An antibody Fv against a DUF1653 protein from Faecalibaculum rodentium

The starting design is an antibody Fv that sits across the strands and adjoining loops of a DUF1653 domain-containing protein from Faecalibaculum rodentium. Structures and changes in binding are predictions, with nothing measured at the bench.

Target: MSCIGFDTLHIGGQYRHFKGDVYTVIGAANDVDDMNSPLVVYMDASGILWARRLSDFMSEVDREKYPDADQDTRFKYIGERVEAV

Starting design: VH: QVHLVQSGSELKKPGASVKVSCKASGYTNNNHVFKWVRQAPGQGLEWMGWINELIGFPAYAQGFTGRFVFSLDTSVDTAFLEISSLKTEDTGIYYCATVDLKNVLKSPHHGSDKEVWGRGTLVTVSS VL: QSVLTQPPSASGTPGQSVNISCSGSSSYVLGTSVYWYQQLPGTAPKLLIYRNKERPSGVPDRFSGSKSDTSASLAISGLRSEDEADYYCATFDYRQSVWLFGGGTKLTVL

Here is the predicted structure of the unmutated complex.
């Protein structure tokens, strides 16, 4: 069940960017300087943390720039990591 | 531009410990990740894990969760790899690498096109 | 068995083209981007290709990459003697959260 009410952001979930790399969503946060535009914090495969506006993170691929993209969204949920042994 | 300077070669006996350093210069912010890669003599590359400077949490690959410890000294922009209870099979070159974040803003996606490697530290473990 | 399989060696003469393959044991292993590293004799690895086909600045366009669901290929055209090196493919296994390297391919320029 999503607490957000739109397309569900899966905290801890793995998302494939349309250019092929996979990221893990760490969390979401309010921006004290822009309370109407929350941020998503996510980690790349190198362990670097990034932040992006939730609206940008959940947005669709710009098909004028990237007509051959294999997915409709810039980030596509692809599941959770498997627990290590 | 970021440059990584690793400590010099080490010759050790089995059972000893070693601490390899990886000092970053040209480092302009606190949000870097240092990764470690091992290469045994005549063998391929083996990812050991990383440590994120901002949060200080290491992540280790499966085979490196015991005797291997990553750490940081952010006051001197230096990452460390410590190996305890050395075994002869620990012989190899140990590389550190990072991503130079200064110019990443040119791209809307997050990638490794500014990856920087140290020259490696040879650790030889022999009786 | 290695999860990422590369031929142990490859060879060519100056001016030729060579391809180095990288095969995954399953489609999920290559479910993210493939990266290629060049390691010249006695030196650290250098990122050569990222995200399947992108070149870092300073990497000449005679190096190119491609990927399908279960394999990737590094192509080197206009082969030069300085291309003699070991070449590794790498990918992030997102299920285990680990990087995987192929076994490496030793390229000899004859």
């Amino acid at each position: 069940m999503s607490c957000i009410g739109f397309d569900t952001l899966h905290i801890g979930g793995q998302y494939r960017h349309f250019k092929g790399d996979v990221y893990t969503v760490i969390g979401a946060a309010n921006d004290v300087d822009d309370m109407n535009s929350p941020l998503v914090v996510y980690m790349d495969a190198s362990g670097i943390l990034w932040a992006r506006r939730l609206s940008d993170f959940m947005s669709e691929v710009d098909r004028e720039k990237y007509p051959d993209a294999d997915q409709d969204t810039r980030f596509k949920y692809i599941g959770e990591r498997v627990e290590a042994v | 531009q970021v440059h990584l300077v690793q400590s010099g070669s080490e010759l050790k006996k089995p059972g000893a410990s070693v601490k390899v350093s990886c000092k970053a210069s040209g480092y302009t912010n606190n949000n870097h990740v240092f990764k470690w890669v091992r290469q045994a003599p005549g063998q391929g590359l083996e990812w050991m894990g990383w440590i994120n400077e901002l949060i200080g949490f290491p992540a280790y690959a499966q085979g490196f969760t015991g005797r291997f410890v990553f750490s940081l000294d952010t006051s001197v922009d230096t990452a460390f790899l410590e190996i305890s209870s050395l075994k002869t099979e620990d012989t190899g070159i140990y590389y550190c690498a990072t991503v130079d974040l200064k110019n990443v803003l040119k791209s809307p996606h997050h990638g490794s096109d500014k990856e920087v490697w140290g020259r490696g530290t040879l650790v030889t473990v022999s009786s | 068995q290695s999860v990422l399989t590369q031929p142990p060696s490859a060879s060519g003469t100056p001016g030729q083209s060579v391809n180095i393959s990288c095969s995954g044991s399953s489609s999920y292993v290559l479910g993210t981007s493939v990266y290629w590293y060049q390691q010249l004799p006695g030196t650290a690895p250098k990122l050569l290709i990222y995200r399947n086909k992108e070149r870092p600045s300073g990497v000449p366009d005679r190096f190119s990459g491609s990927k399908s669901d279960t394999s990737a290929s590094l192509a080197i055209s206009g082969l030069r003697s300085e291309d003699e090196a070991d070449y590794y493919c790498a990918t992030f296994d997102y299920r285990q959260s680990v990087w995987l390297f192929g076994g490496g391919t030793k390229l000899t320029v004859l």

Numbering is sequential along each chain. Antibody residues are marked heavy-chain or light-chain, and all others are the target's. The heavy chain covers Gly47, Ile48 and Trp50, with heavy-chain His110 against Tyr23 and Tyr42. The light chain surrounds Asp21 and Val22, and its third CDR reaches Ala45, Ile78 and Val82. Each candidate is made from, and compared with, the best design so far, called the reference.

Heavy-chain His32→Gln + His109→Asn + light-chain Phe92→Tyr is favored by the calculation and becomes the reference. Heavy-chain position 109 gives up its contacts with His17 and Lys19, while heavy-chain Ser112 gains a hydrogen bond to Asp21. Light-chain Tyr92 still rests on Ala45, and heavy-chain Gln32 has no stable partner. The contacts do not clearly explain the gain.

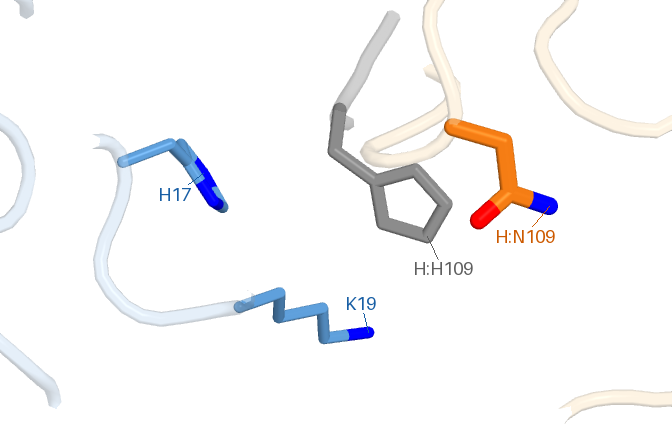
Heavy-chain His109→Asn near His17 and Lys19, with the old side chain gray, the new one orange and target residues blue. These views use one predicted model apiece and draw its polar contacts as dashes; the discussion ignores those that don't recur across predictions.

The calculation disfavors heavy-chain Pro108→Gln + His110→Arg + light-chain Arg95→Ser. Heavy-chain His110 hydrogen-bonds to Tyr23 and Tyr42 and lies against Trp50, but arginine finds no lasting hold there, suggesting that a compact ring suits this aromatic cluster. The light-chain backbone bond to Val82 also goes.

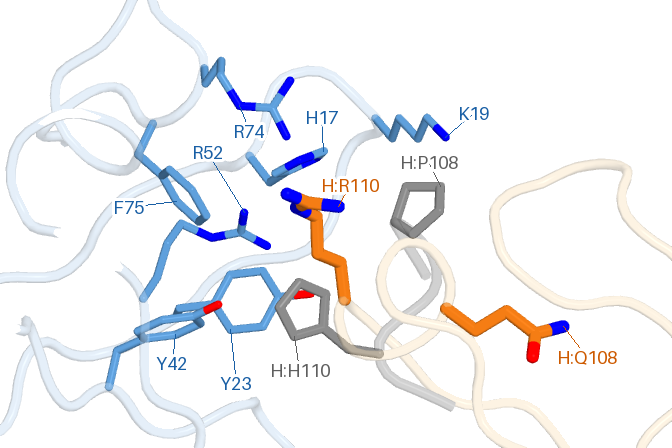
Heavy-chain His110→Arg + Pro108→Gln near His17, Tyr23, Tyr42 and Arg52.

Heavy-chain Lys102→Ser + light-chain Ser33→Ala is favored, and both replacements are carried forward. Light-chain Ala33 keeps the backbone bond to Gly20 and trades hydrogen bonds to Asp21 for close packing on both residues. A methyl group may fit well here, though heavy-chain Ser102 could contribute without direct contact.

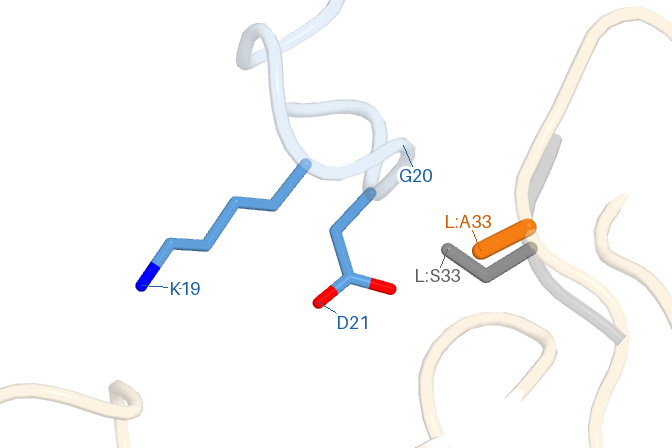
Light-chain Ser33→Ala beside Lys19, Gly20 and Asp21.

Light-chain Gly31→His + Arg95→Tyr + Ser97→Thr is disfavored. The histidine adds packing on Arg16, but the tyrosine loses the backbone bond to Val82 and the threonine loses the hydrogen bond to Arg81. The extra packing apparently does not repay those polar contacts.

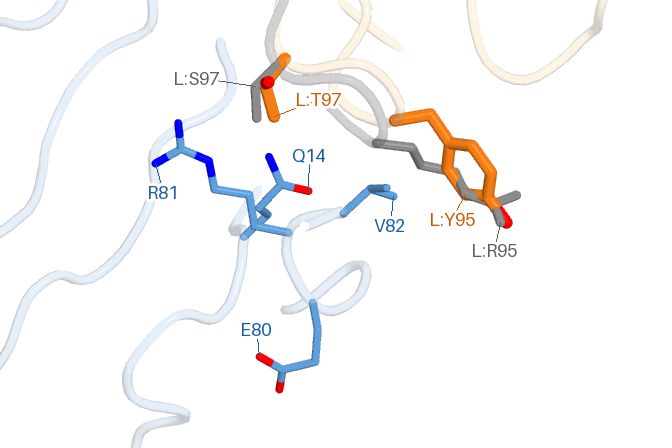
Light-chain Arg95→Tyr + Ser97→Thr near Arg81 and Val82.

Heavy-chain Ile55→Val + light-chain Thr32→Asn + Arg95→Met is also disfavored by the calculation. The asparagine adds hydrogen bonds to Asp21 and the Val22 backbone, yet the methionine lets go of Val82 and the valine no longer brushes Leu49. New hydrogen bonds do not guarantee a better design.

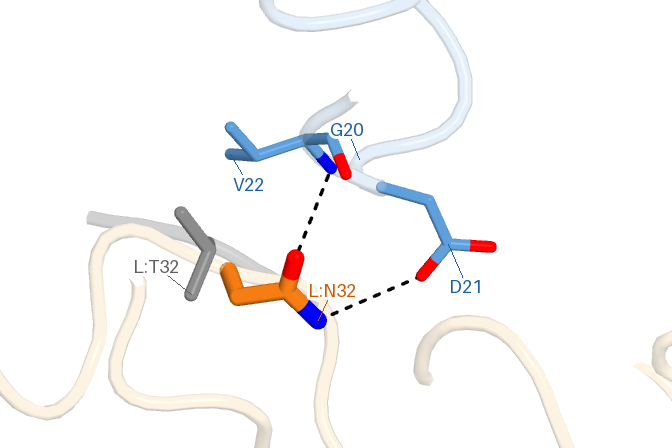
Light-chain Thr32→Asn beside Gly20, Asp21 and Val22.

Light-chain Tyr35→Val + Arg51→Lys + Tyr92→Thr is strongly disfavored, and the model cannot place the antibody reliably. In the reference, light-chain Tyr35 hydrogen-bonds to Asp21, light-chain Arg51 forms a salt bridge with it, and light-chain Tyr92 covers Ala45. Disturbing the partners of Asp21 together is a plausible cause.

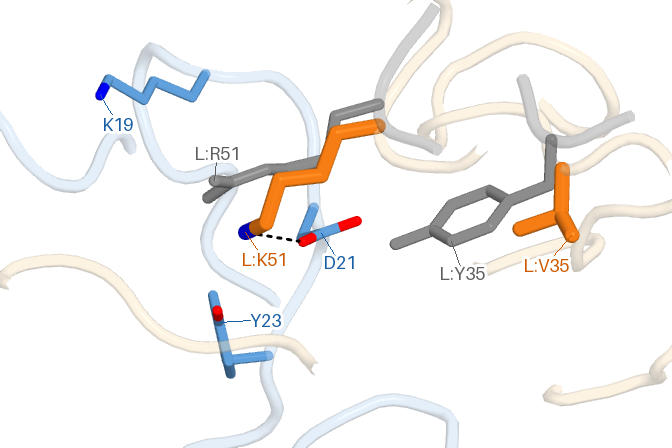
Light-chain Arg51→Lys + Tyr35→Val near Lys19, Asp21 and Tyr23.

The calculation strongly disfavors heavy-chain Ile55→Glu + light-chain Tyr35→Arg. Arginine might seem a natural partner for Asp21, but it fails to replace the tyrosine's hydrogen bond, and heavy-chain Ser112 and light-chain Ala33 lose Asp21 too. The glutamate lies against Leu49, a poor chemical match for a charge.

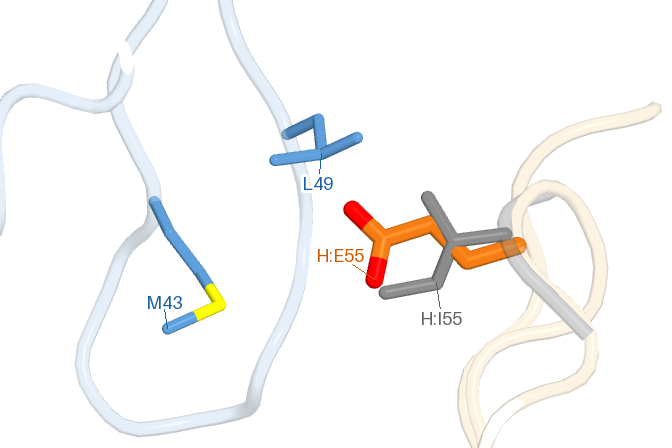
Heavy-chain Ile55→Glu near Met43 and Leu49.

Heavy-chain Leu101→Lys + light-chain Gly31→Arg is disfavored. The leucine spans Ile48 and Trp50, whereas lysine retains only Ile48, probably because its charged tip suits this hydrophobic patch poorly. The arginine keeps the backbone bond to Arg16 and reaches Ile78, while heavy-chain Lys35 slips off Ser46.

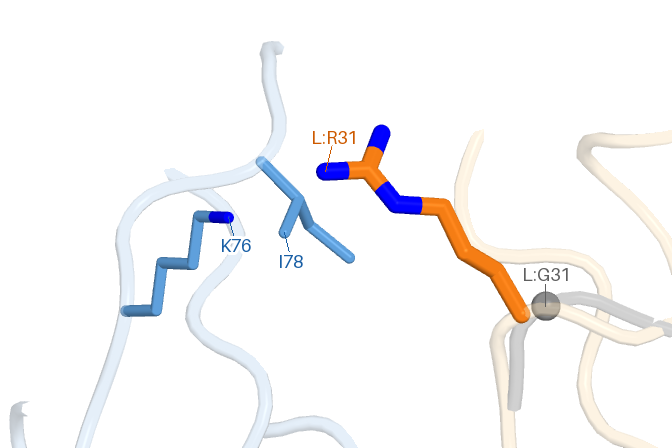
Light-chain Gly31→Arg near Lys76 and Ile78.

Heavy-chain Asn31→Tyr + Ser107→Gly + Pro108→Asp + light-chain Gly31→Asp is favored by the calculation and becomes the reference. Where proline had no stable contact, heavy-chain Asp108 forms salt bridges with Arg52 and Arg74, hydrogen-bonds to His17 and touches Phe18. The backbone of heavy-chain Gly107 also bonds to Arg52, and heavy-chain Gln32 now engages Ile48 and Leu49. Heavy-chain Tyr31 stays clear of the target, and light-chain Asp31 keeps the Arg16 bond. An acid in this basic pocket is the likeliest source of the gain, though it is not tested alone.

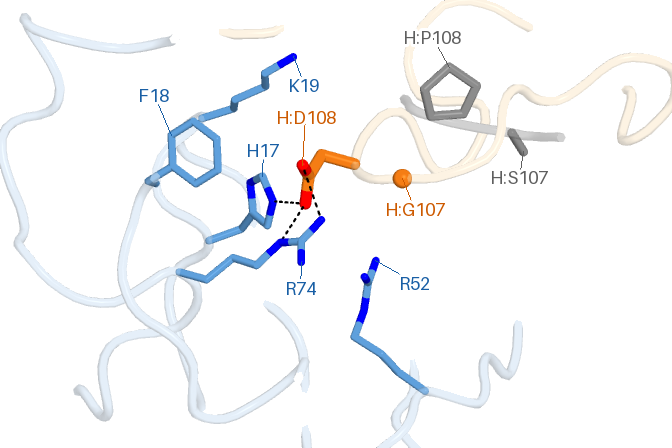
Heavy-chain Pro108→Asp + Ser107→Gly near His17, Arg52 and Arg74, with the old binder laid onto the new pose.

With heavy-chain Asp108→Asn + light-chain Ala33→Met, the design is disfavored. Asparagine has nearly the same shape as aspartate but no charge, and it loses the salt bridges and merely grazes Lys19. That supports a role for the acid, although the bulky methionine also loses the Gly20 backbone bond and the packing on Asp21.

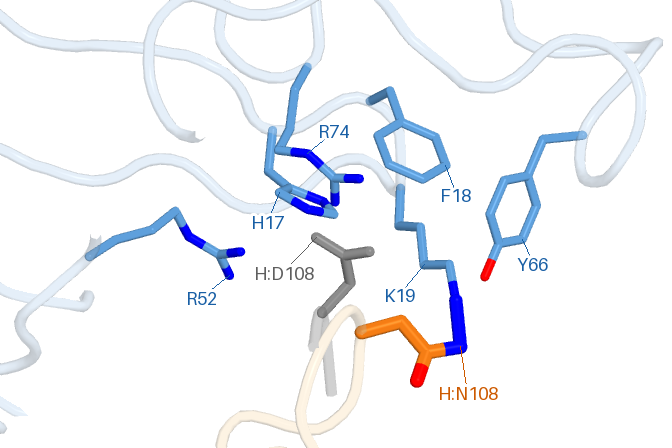
Heavy-chain Asp108→Asn near His17, Lys19, Arg52 and Arg74.

Heavy-chain Ile55→Leu + Gly107→Gln + Ser112→Asp + light-chain Tyr94→Asp is strongly disfavored. The leucine rests on Leu49, but the glutamine loses the Arg52 bond. Heavy-chain Asp112 gives up Asp21 and sits near Asp44, where like charges should repel. Light-chain Asp94 loses Gln14 and puts a charge against hydrophobic Val22 and Ile78.

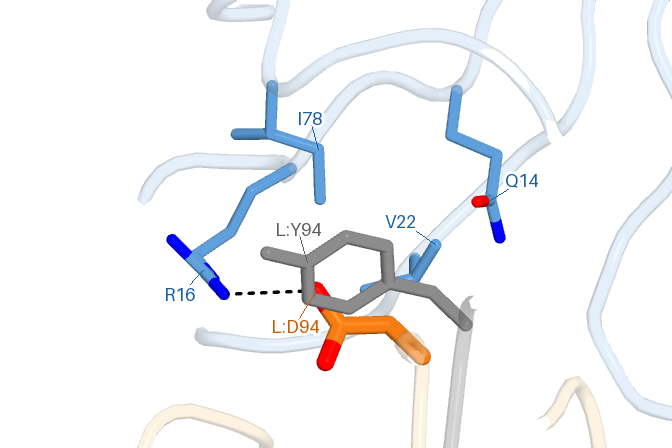
Light-chain Tyr94→Asp near Gln14, Val22 and Ile78.

Heavy-chain Leu54→Tyr + Leu101→Asp + light-chain Tyr94→Lys + Val98→Ile is heavily disfavored by the calculation, with no dependable pose. Charges replace the side chains covering Ile48 and Trp50 on one side and Val22 and Ile78 on the other. These seem likelier causes than the other replacements, whose positions make little or no contact.

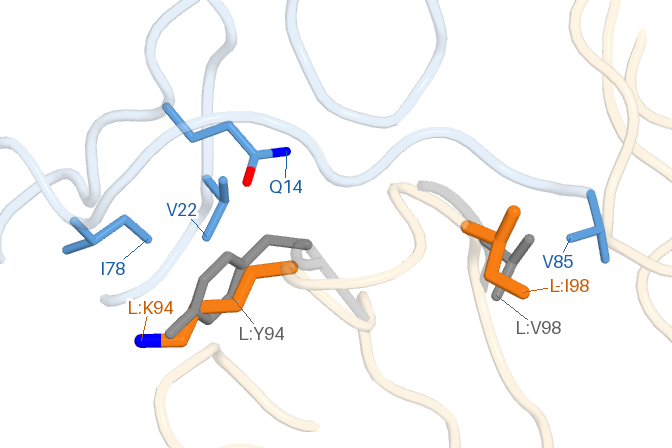
Light-chain Tyr94→Lys + Val98→Ile near Gln14, Val22, Ile78 and Val85.

The calculation disfavors heavy-chain Gln32→Tyr + light-chain Arg51→Tyr + Arg95→Ser. Light-chain Tyr51 still lies against Lys19 and Asp21 but cannot form the salt bridge, which may matter more than relieving repulsion from Lys19. Heavy-chain Tyr32 loses Ile48 and Leu49, and the Val82 backbone bond goes again.

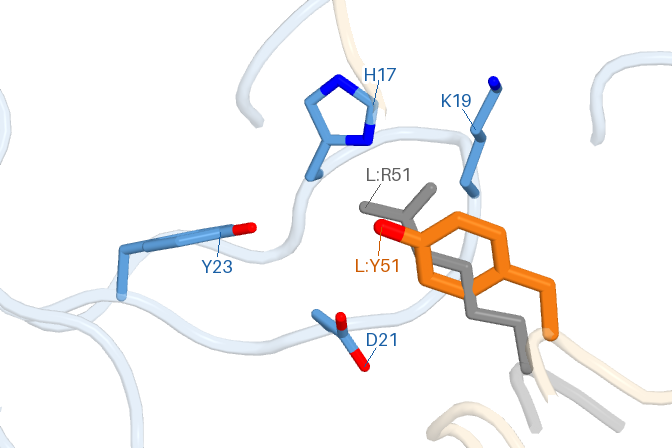
Light-chain Arg51→Tyr near Lys19, Asp21 and Tyr23.

Heavy-chain Asn52→Phe + light-chain Ser97→Met is strongly disfavored. Phenylalanine touches Leu49 but cannot supply the asparagine's hydrogen bond to the Gly47 backbone. Heavy-chain Gln32 loses its contacts and heavy-chain Lys35 its bond to Ser46, suggesting that the ring unsettles this whole stretch. The methionine, like the serine, rests on Arg81.

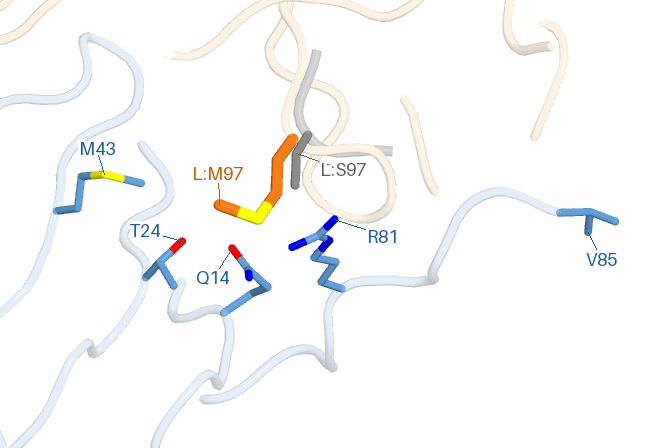
Light-chain Ser97→Met near Gln14, Arg81 and Val85.

Heavy-chain His110→Trp + light-chain Tyr92→Arg is disfavored. Tryptophan fills the aromatic cluster and reaches Phe75, but drops the hydrogen bonds to Tyr23 and Tyr42, while heavy-chain Asp108 shifts from His17 toward Lys65 and Tyr66. The arginine keeps Ala45 but loses Val22. A larger ring does not appear to be enough.

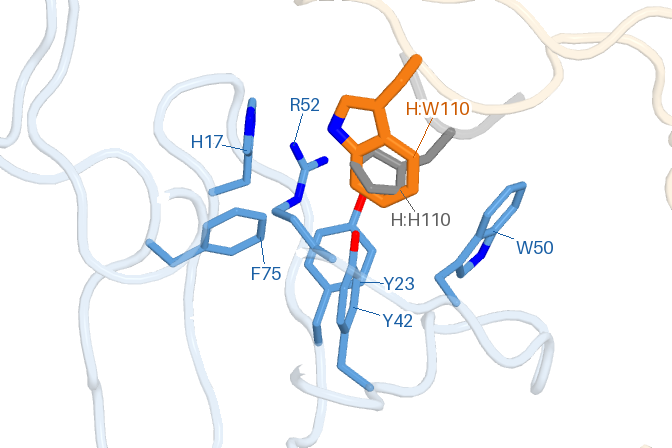
Heavy-chain His110→Trp among Tyr23, Tyr42, Trp50 and Phe75.

Heavy-chain His110→Ser + light-chain Tyr94→Ile + Arg95→Ile is likewise disfavored by the calculation. Serine seems too short for the aromatic cluster and only skims Trp50. Light-chain Ile94 keeps Val22 and Ile78 but loses Gln14, and light-chain Ile95 lacks the Val82 backbone bond.

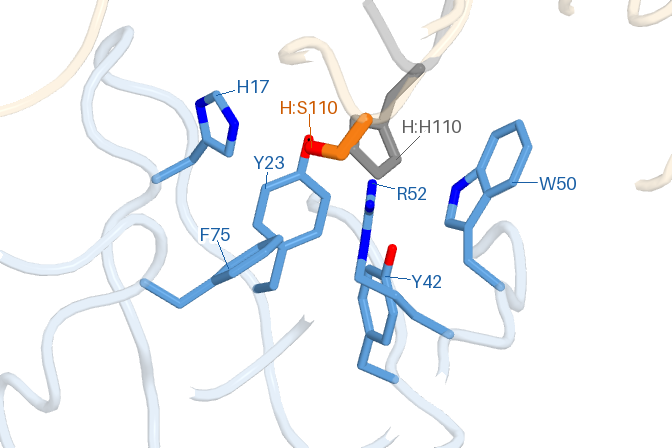
Heavy-chain His110→Ser near Tyr23, Tyr42 and Trp50.

The calculation disfavors heavy-chain His110→Ser + light-chain Asp31→Gly + Tyr94→Ile, so the serine and isoleucine fall short even with light-chain Arg95 intact. The aromatic cluster is vacated, the bonds to Gln14 and Arg16 go, and heavy-chain Asp108 loses His17 and Arg74. Heavy-chain Asn109 picks up Trp50 and Arg52, apparently too little to compensate.

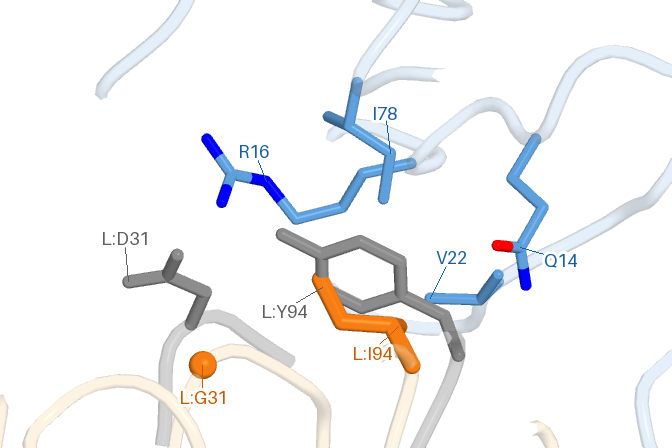
Light-chain Tyr94→Ile + Asp31→Gly near Gln14, Arg16, Val22 and Ile78.

Heavy-chain Lys35→Thr + light-chain Ala33→Thr + Ser97→Ile is strongly disfavored. The shorter heavy-chain Thr35 no longer reaches Ser46. Light-chain Thr33, like methionine earlier, loses the Gly20 backbone bond and the packing on Asp21, suggesting there is little room here. The isoleucine stays against Arg81.

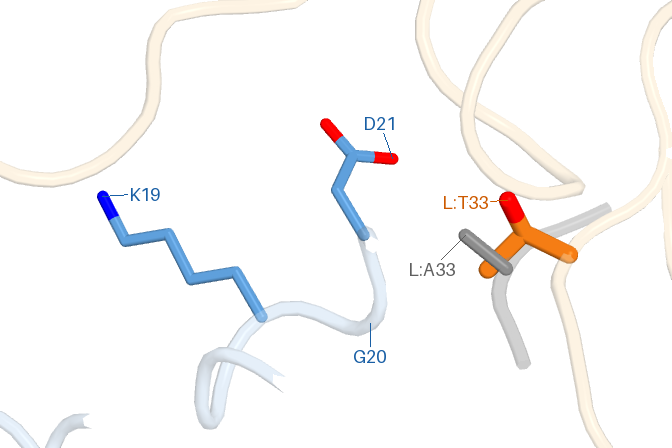
Light-chain Ala33→Thr beside Lys19, Gly20 and Asp21.

The best design overall carries heavy-chain Asn31→Tyr + His32→Gln + Lys102→Ser + Ser107→Gly + Pro108→Asp + His109→Asn and light-chain Gly31→Asp + Ser33→Ala + Phe92→Tyr. The calculation strongly favors it over the start and models its interface with confidence.

Final design: VH: QVHLVQSGSELKKPGASVKVSCKASGYTNNYQVFKWVRQAPGQGLEWMGWINELIGFPAYAQGFTGRFVFSLDTSVDTAFLEISSLKTEDTGIYYCATVDLSNVLKGDNHGSDKEVWGRGTLVTVSS VL: QSVLTQPPSASGTPGQSVNISCSGSSSYVLDTAVYWYQQLPGTAPKLLIYRNKERPSGVPDRFSGSKSDTSASLAISGLRSEDEADYYCATYDYRQSVWLFGGGTKLTVL

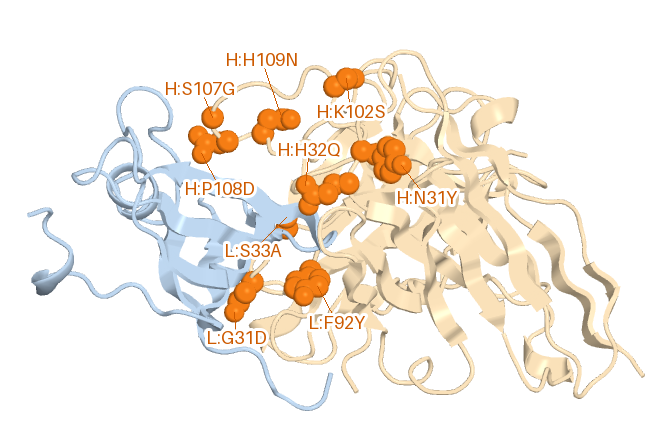
The whole final complex, with the target pale blue, the antibody pale orange and the side chains that differ from the start as orange spheres.

Because every candidate combines replacements, the preferences at single positions are inferences. On the heavy chain, the predictions favor an acid at 108 for Arg52 and Arg74, with glycine before it, and histidine at 110 to pack and hydrogen-bond among Tyr23, Tyr42 and Trp50. They favor hydrophobic heavy-chain Leu101 over Ile48 and Trp50, and polar heavy-chain Gln32, Lys35 and Asn52 along the stretch from Ser46 to Leu49.

On the light chain, they favor Tyr35 and Arg51 as partners for Asp21, and a very small residue at 33 so that the backbone can meet Gly20. Light-chain Tyr94 covers Val22 and Ile78, and light-chain Arg95 is the only residue tried at its position that keeps the backbone bond to Val82. The predictions argue against charges on the hydrophobic patches, an acid near Asp44, bulk beside Gly20 or Gly47, and giving up well-placed hydrogen bonds for extra packing.